Designing a minibinder against PilT

The target is twitching motility protein PilT from unclassified Euryarchaeota.

Target sequence: MIVILDSNALIMVFQFRINLESELNRILGSYEIVVPSTIKKELKTLKDKHAKIALSFSERYRTISANGNPDDSIIELAEKEKGVVVTNDRILKKRLREKNIPVVYLRGKNHLEIEGRV

Starting minibinder sequence: QEEKENQLFMRHFIRLFEVYEKLEESGDEKLVEEFLEVVEEMVKNLDAKFKKEIKKLVQEFIEDLKEANKKYAKIFTKMGKNFKKLVDKEQ

Structure prediction before any mutation:
Amino acid sequence: MIVILDSNALIMVFQFRINLESELNRILGSYEIVVPSTIKKELKTLKDKHAKIALSFSERYRTISANGNPDDSIIELAEKEKGVVVTNDRILKKRLREKNIPVVYLRGKNHLEIEGRV
Amino acid sequence: QEEKENQLFMRHFIRLFEVYEKLEESGDEKLVEEFLEVVEEMVKNLDAKFKKEIKKLVQEFIEDLKEANKKYAKIFTKMGKNFKKLVDKEQ
């Protein structure tokens, strides 16, 4: 299962101390995390202290080349790979739901849940 | 085995940032020691590429601490020297 991270998914790890690997293992069992190049570019532009460490942490994962708007690039990649998206952005979650793309999101500021069928 | 290693590595990243945030408000030498201990654990089992990435991040954090918490800039300068000694031993 391909798991695609948006910027806020990476940032929440440090903002809320969420062990993303532990939670994805619980939810999916077998997965590979990928990060679109558009998301890494977005993180580089943020002045947030969480963004700096999130970017560095993301270097452990495979980068997939992507173009254009970050949210559009996530949706396109998820459709192509039949993947799952990790995001907390309400607008992006709505767009993913409309396309029947499974979404992993933060609940209660302390754990992850999945919406949709994998 | 790989899944537990990834979870442990992520835990170290989270802890590193926690200690960094405390150091933004404090010059406590015990916190400096803890920060460097976490760094040592993180780099111990990494390949050369990720070691370089972690070393770059840590150097940037130490420089950011000097600016964010100027009252303790001398402590963070010493921290940087100790970090360099740690990095040199890992080669």

All structures and binding outcomes here are computed predictions, not laboratory measurements.

What does M10N, in the binder's first helix, do to the starting design? Predicted affinity increases, and this variant becomes the current lead. Methionine rests against target V13, N19, L20, E21 and F57. Asparagine gives up V13 but hydrogen bonds to target Y61 and to the backbone of L20 and E21, while binder F9 gains contact with target F57 and binder F13 with target S56. A short amide probably suits this spot because the target's backbone offers polar partners that methionine leaves unused.

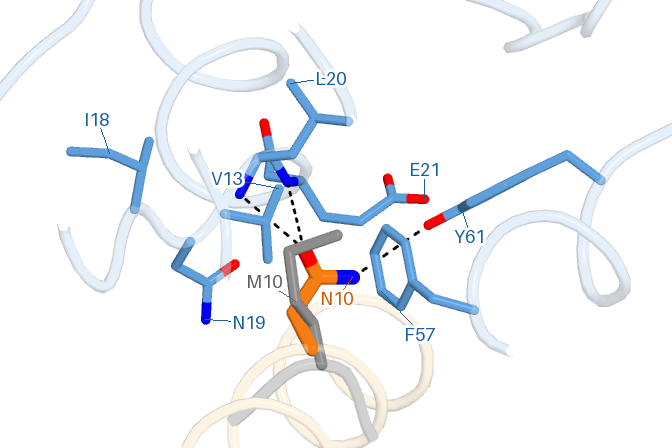
M10N is shown near target L20, E21, F57 and Y61, with the old side chain in gray, the new one in orange and target residues in blue. Throughout, dashed lines are the polar contacts of just the one model drawn; the discussion ignores those that don't recur across predictions.

How does E24Q, farther along helix 1, fare? Predicted affinity decreases sharply, so the change is dropped. Binder E24 forms a salt bridge with target K49, which neutral glutamine cannot do despite its similar size. The missing charge is a likely cause, but the variant cannot be placed reliably on the target, so its contacts are unknown.

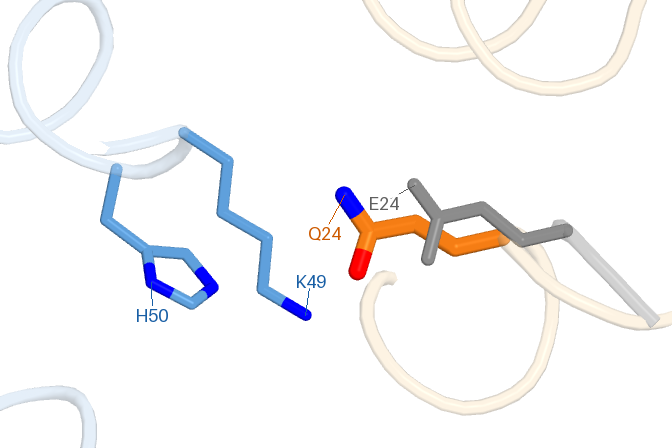
E24Q is shown with target K49 and H50.

What follows from D64F in the binder's third helix? There is a large decrease in predicted affinity, and aspartate stays. Phenylalanine still lies against target K52, but the salt bridge to that lysine is gone. Hydrogen bonds from binder N10 to target Y61 and from binder E53 to target S56 also disappear. New packing elsewhere apparently cannot make up for the lost polar contacts.

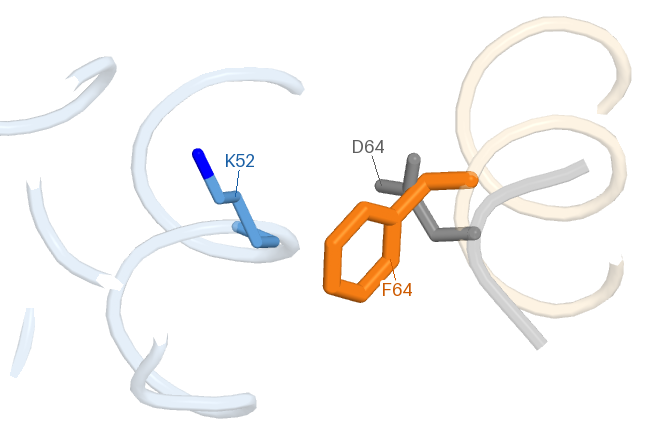
D64F is shown beside target K52, with the old binder laid onto the new pose.

What happens with F17I in helix 1? The change increases predicted affinity and joins M10N in the current lead. Isoleucine keeps phenylalanine's contacts with target K49, H50 and I53 but no longer reaches F14. Binder I14 trades target V13 for F14, binder L16 meets target I53, and binder Y20 meets target K49, although binder N10 loses its bond to target Y61. The more compact hydrophobic side chain may let its neighbors settle against the target.

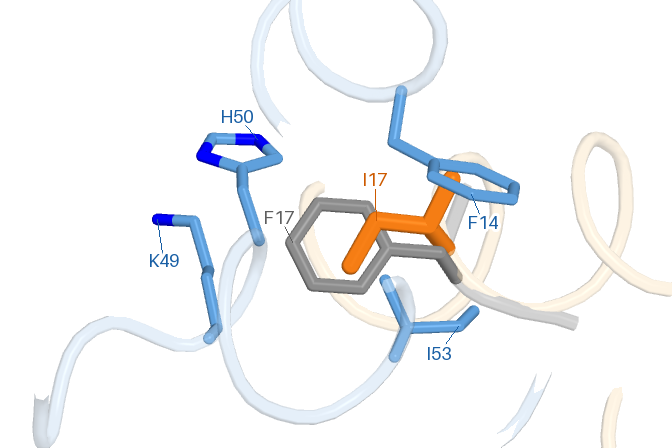
F17I is shown among target F14, K49, H50 and I53.

How does the current lead respond to Q7Y, early in helix 1? Predicted affinity decreases greatly, and glutamine is retained. Both residues make a backbone hydrogen bond to target N19 and touch S22, but tyrosine leans on N19 in place of target E21. Binder E53 also loses its packing against target S56. The bulky ring may fit poorly here, though these modest shifts do not fully explain so large a loss.

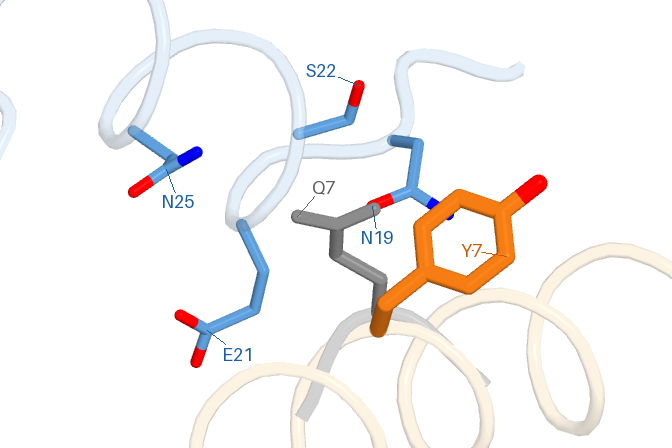
Q7Y is shown with target N19, E21, S22 and N25.

What about Q7V at the same position? Predicted affinity is about the same, and the current lead stands. Valine preserves the backbone hydrogen bond to target N19 and the packing against target E21 and S22. A backbone bond needs no particular side chain, and a small one seems sufficient for the rest.

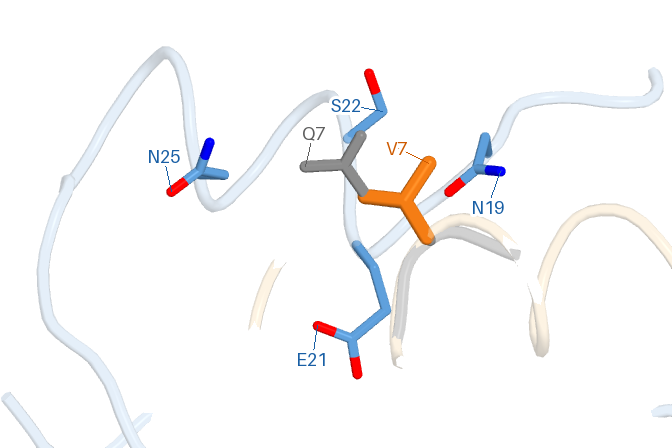
Q7V is shown with target N19, E21, S22 and N25.

What effect does R11H have in helix 1? It leaves predicted affinity essentially unchanged and is not kept. Arginine and histidine each only graze target N19, so this position probably contributes little with either.

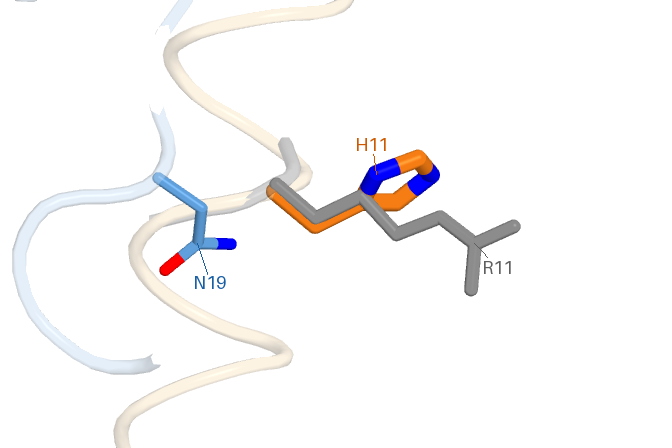
R11H is shown beside target N19.

Where does I17V take the design? Predicted affinity decreases steeply, so isoleucine remains. Valine, one carbon shorter, touches target F14 and I53 but loses K49 and H50. Binder F13 and L16 come away from target I53, and binder E24 stops packing against target K49, even as binder N10 regains its bond to target Y61. Since both phenylalanine and valine fare worse than isoleucine, the site appears to favor an intermediate size.

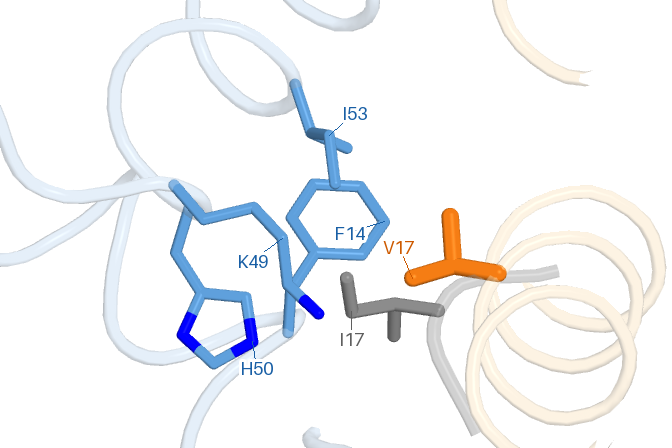
I17V is shown among target F14, K49, H50 and I53.

How does N10D, which swaps an amide for an acid in helix 1, turn out? It brings a large decrease in predicted affinity and is discarded. Aspartate gains a salt bridge with target R60 but loses the hydrogen bond to the backbone of target L20, and binder F9 parts from target F57. Unlike asparagine, a charged aspartate side chain cannot donate a hydrogen bond. That limitation, with the cost of partly burying a charge, may outweigh the new bridge.

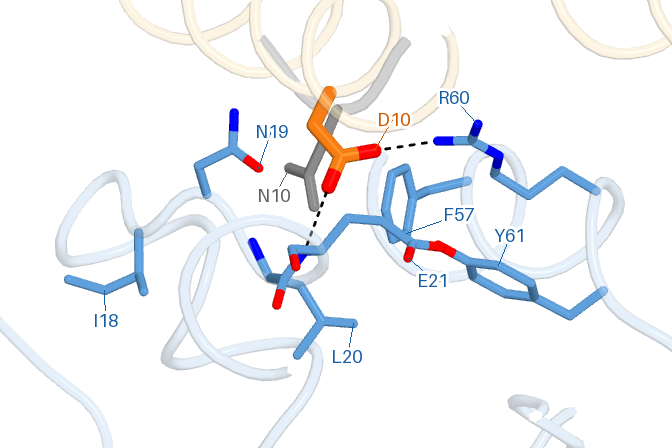
N10D is shown near target L20, E21, F57 and R60.

What comes of F50M in helix 3? Predicted affinity increases, and the current lead becomes M10N/F17I/F50M. Phenylalanine at this stage touches only target E59, whereas methionine lies along both E59 and R60. Binder K49 also gains a hydrogen bond to the backbone of target E59, while binder E53 loses its packing on target S56. A flexible chain plausibly follows these long target side chains better than a rigid ring does.

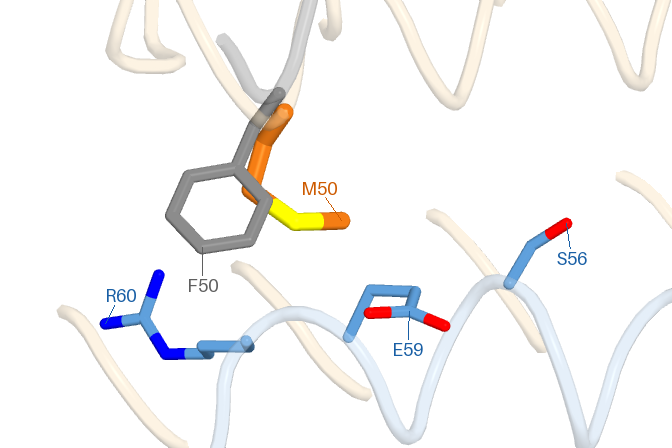
F50M is shown with target S56, E59 and R60.

What does N69H do in a loop of the binder? Predicted affinity decreases sharply, and the change is left out. Neither asparagine nor histidine makes a lasting contact with the target, so the contacts do not explain this result.

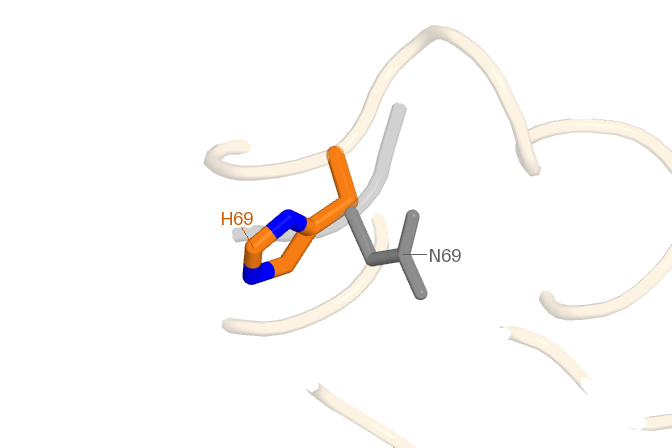
N69H is shown with no target residue close enough to draw.

How does N6Q, near the start of helix 1, compare with the current lead? Predicted affinity decreases, so asparagine stays. Both side chains rest against target E21, but glutamine lacks the hydrogen bond to target R60, and binder I14 loses touch with target I18. The extra carbon probably carries the amide out of bonding position.

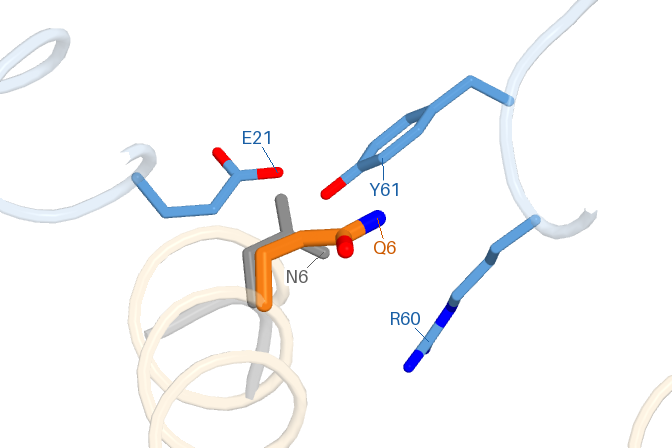
N6Q is shown with target E21, R60 and Y61.

What results from the charge reversal E3K at the tip of helix 1? Predicted affinity holds roughly level, and the change is not adopted. Glutamate only brushes target N25 and G29. Lysine sits against N25 and hydrogen bonds to it and to the backbone of G29. Such bonds at the edge of an interface may be worth little because water competes for them.

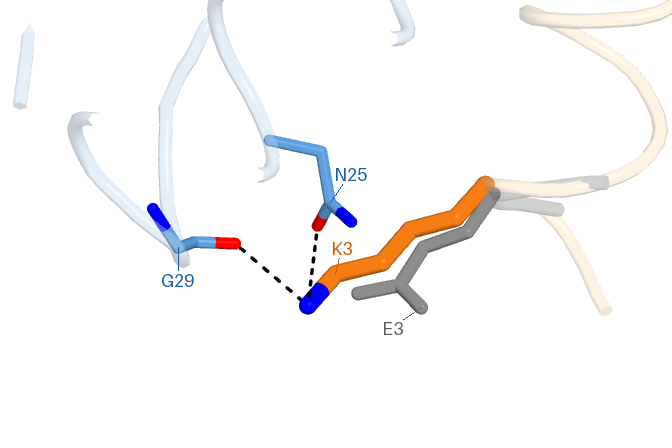
E3K is shown with target N25 and G29.

How does Q7V fare in a trial with F50M in place? Again predicted affinity hardly moves, and glutamine is kept. Binder Q7 now has a hydrogen bond to target S22, which valine gives up while retaining the backbone bond to target N19 and the packing against target E21 and S22. The bond to S22 therefore seems dispensable.

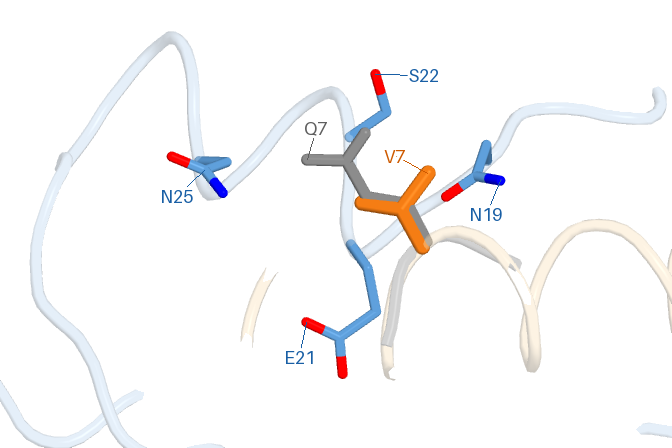
Q7V is shown near target N19, E21, S22 and N25.

What is the effect of D64G in helix 3? A large decrease in predicted affinity follows, and aspartate remains. Glycine has no side chain to pair with target K52 and may also loosen the helix, though the variant's placement is too uncertain to read contacts from. Together with D64F, this suggests that the salt bridge matters.

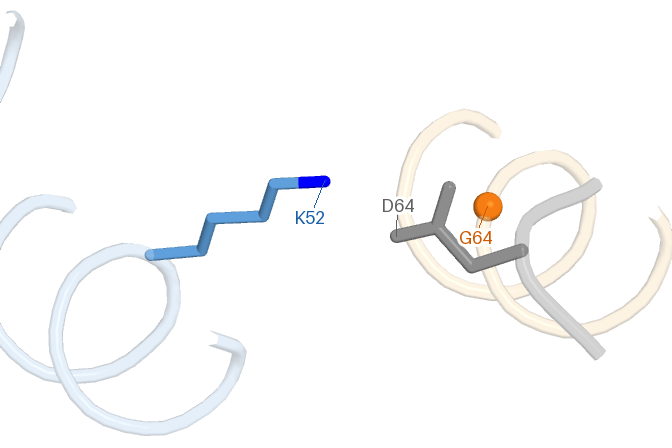
D64G is shown beside target K52, with the variant laid onto the earlier design's pose.

What happens with E21V in the binder's first helix? Predicted affinity decreases greatly, and the change is rejected. Binder E21 forms a salt bridge with target R17, lies against target K49 and hydrogen bonds to target H50. Valine holds no consistent contact, and the binder sits differently on the target. The glutamate probably helps orient the helix in a way that a short nonpolar side chain cannot.

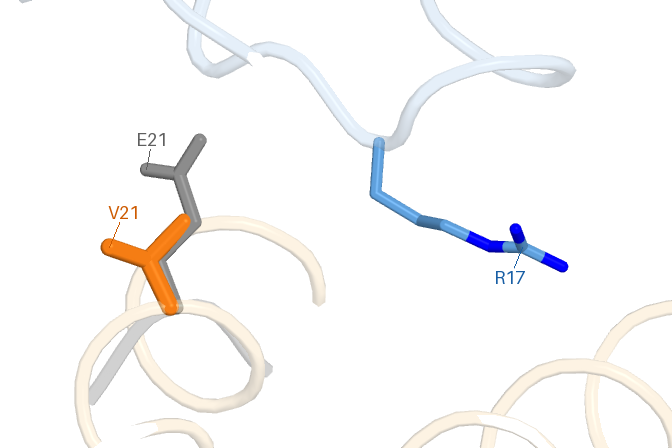
E21V is shown with target R17, with the old binder laid onto the new pose.

The best design overall is M10N/F17I/F50M, with a confidently modelled interface and a large increase in predicted affinity over the start.

Final sequence: QEEKENQLFNRHFIRLIEVYEKLEESGDEKLVEEFLEVVEEMVKNLDAKMKKEIKKLVQEFIEDLKEANKKYAKIFTKMGKNFKKLVDKEQ

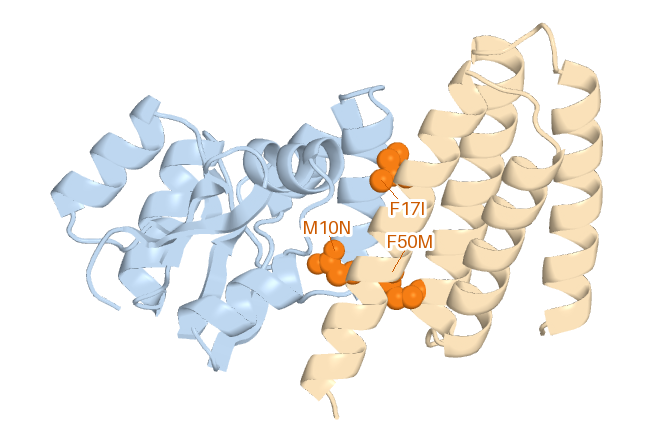
The whole final complex is shown with the target in pale blue, the binder in pale orange and the side chains of M10N/F17I/F50M as orange spheres.

Against PilT, the predictions favor a closely fitted hydrophobic center bordered by specific polar contacts. Binder F9, F13, I14, L16, I17, L57 and F61 cover the patch around target F14, I53 and F57. Of these, only position 17 is tested, and isoleucine suits it better than a larger or smaller side chain. Flexible methionine is preferred at binder position 50, beside target E59 and R60. Asparagine is favored at binder position 10, where it bonds to the target's backbone, and at position 6, where it reaches target R60.

The predictions also favor acidic side chains at binder positions 21, 24 and 64, facing target R17, K49 and K52 respectively. They argue against removing those charges, and against aspartate at binder position 10, tyrosine at 7 or histidine at 69. E3K, Q7V and R11H are tolerated but offer no predicted gain.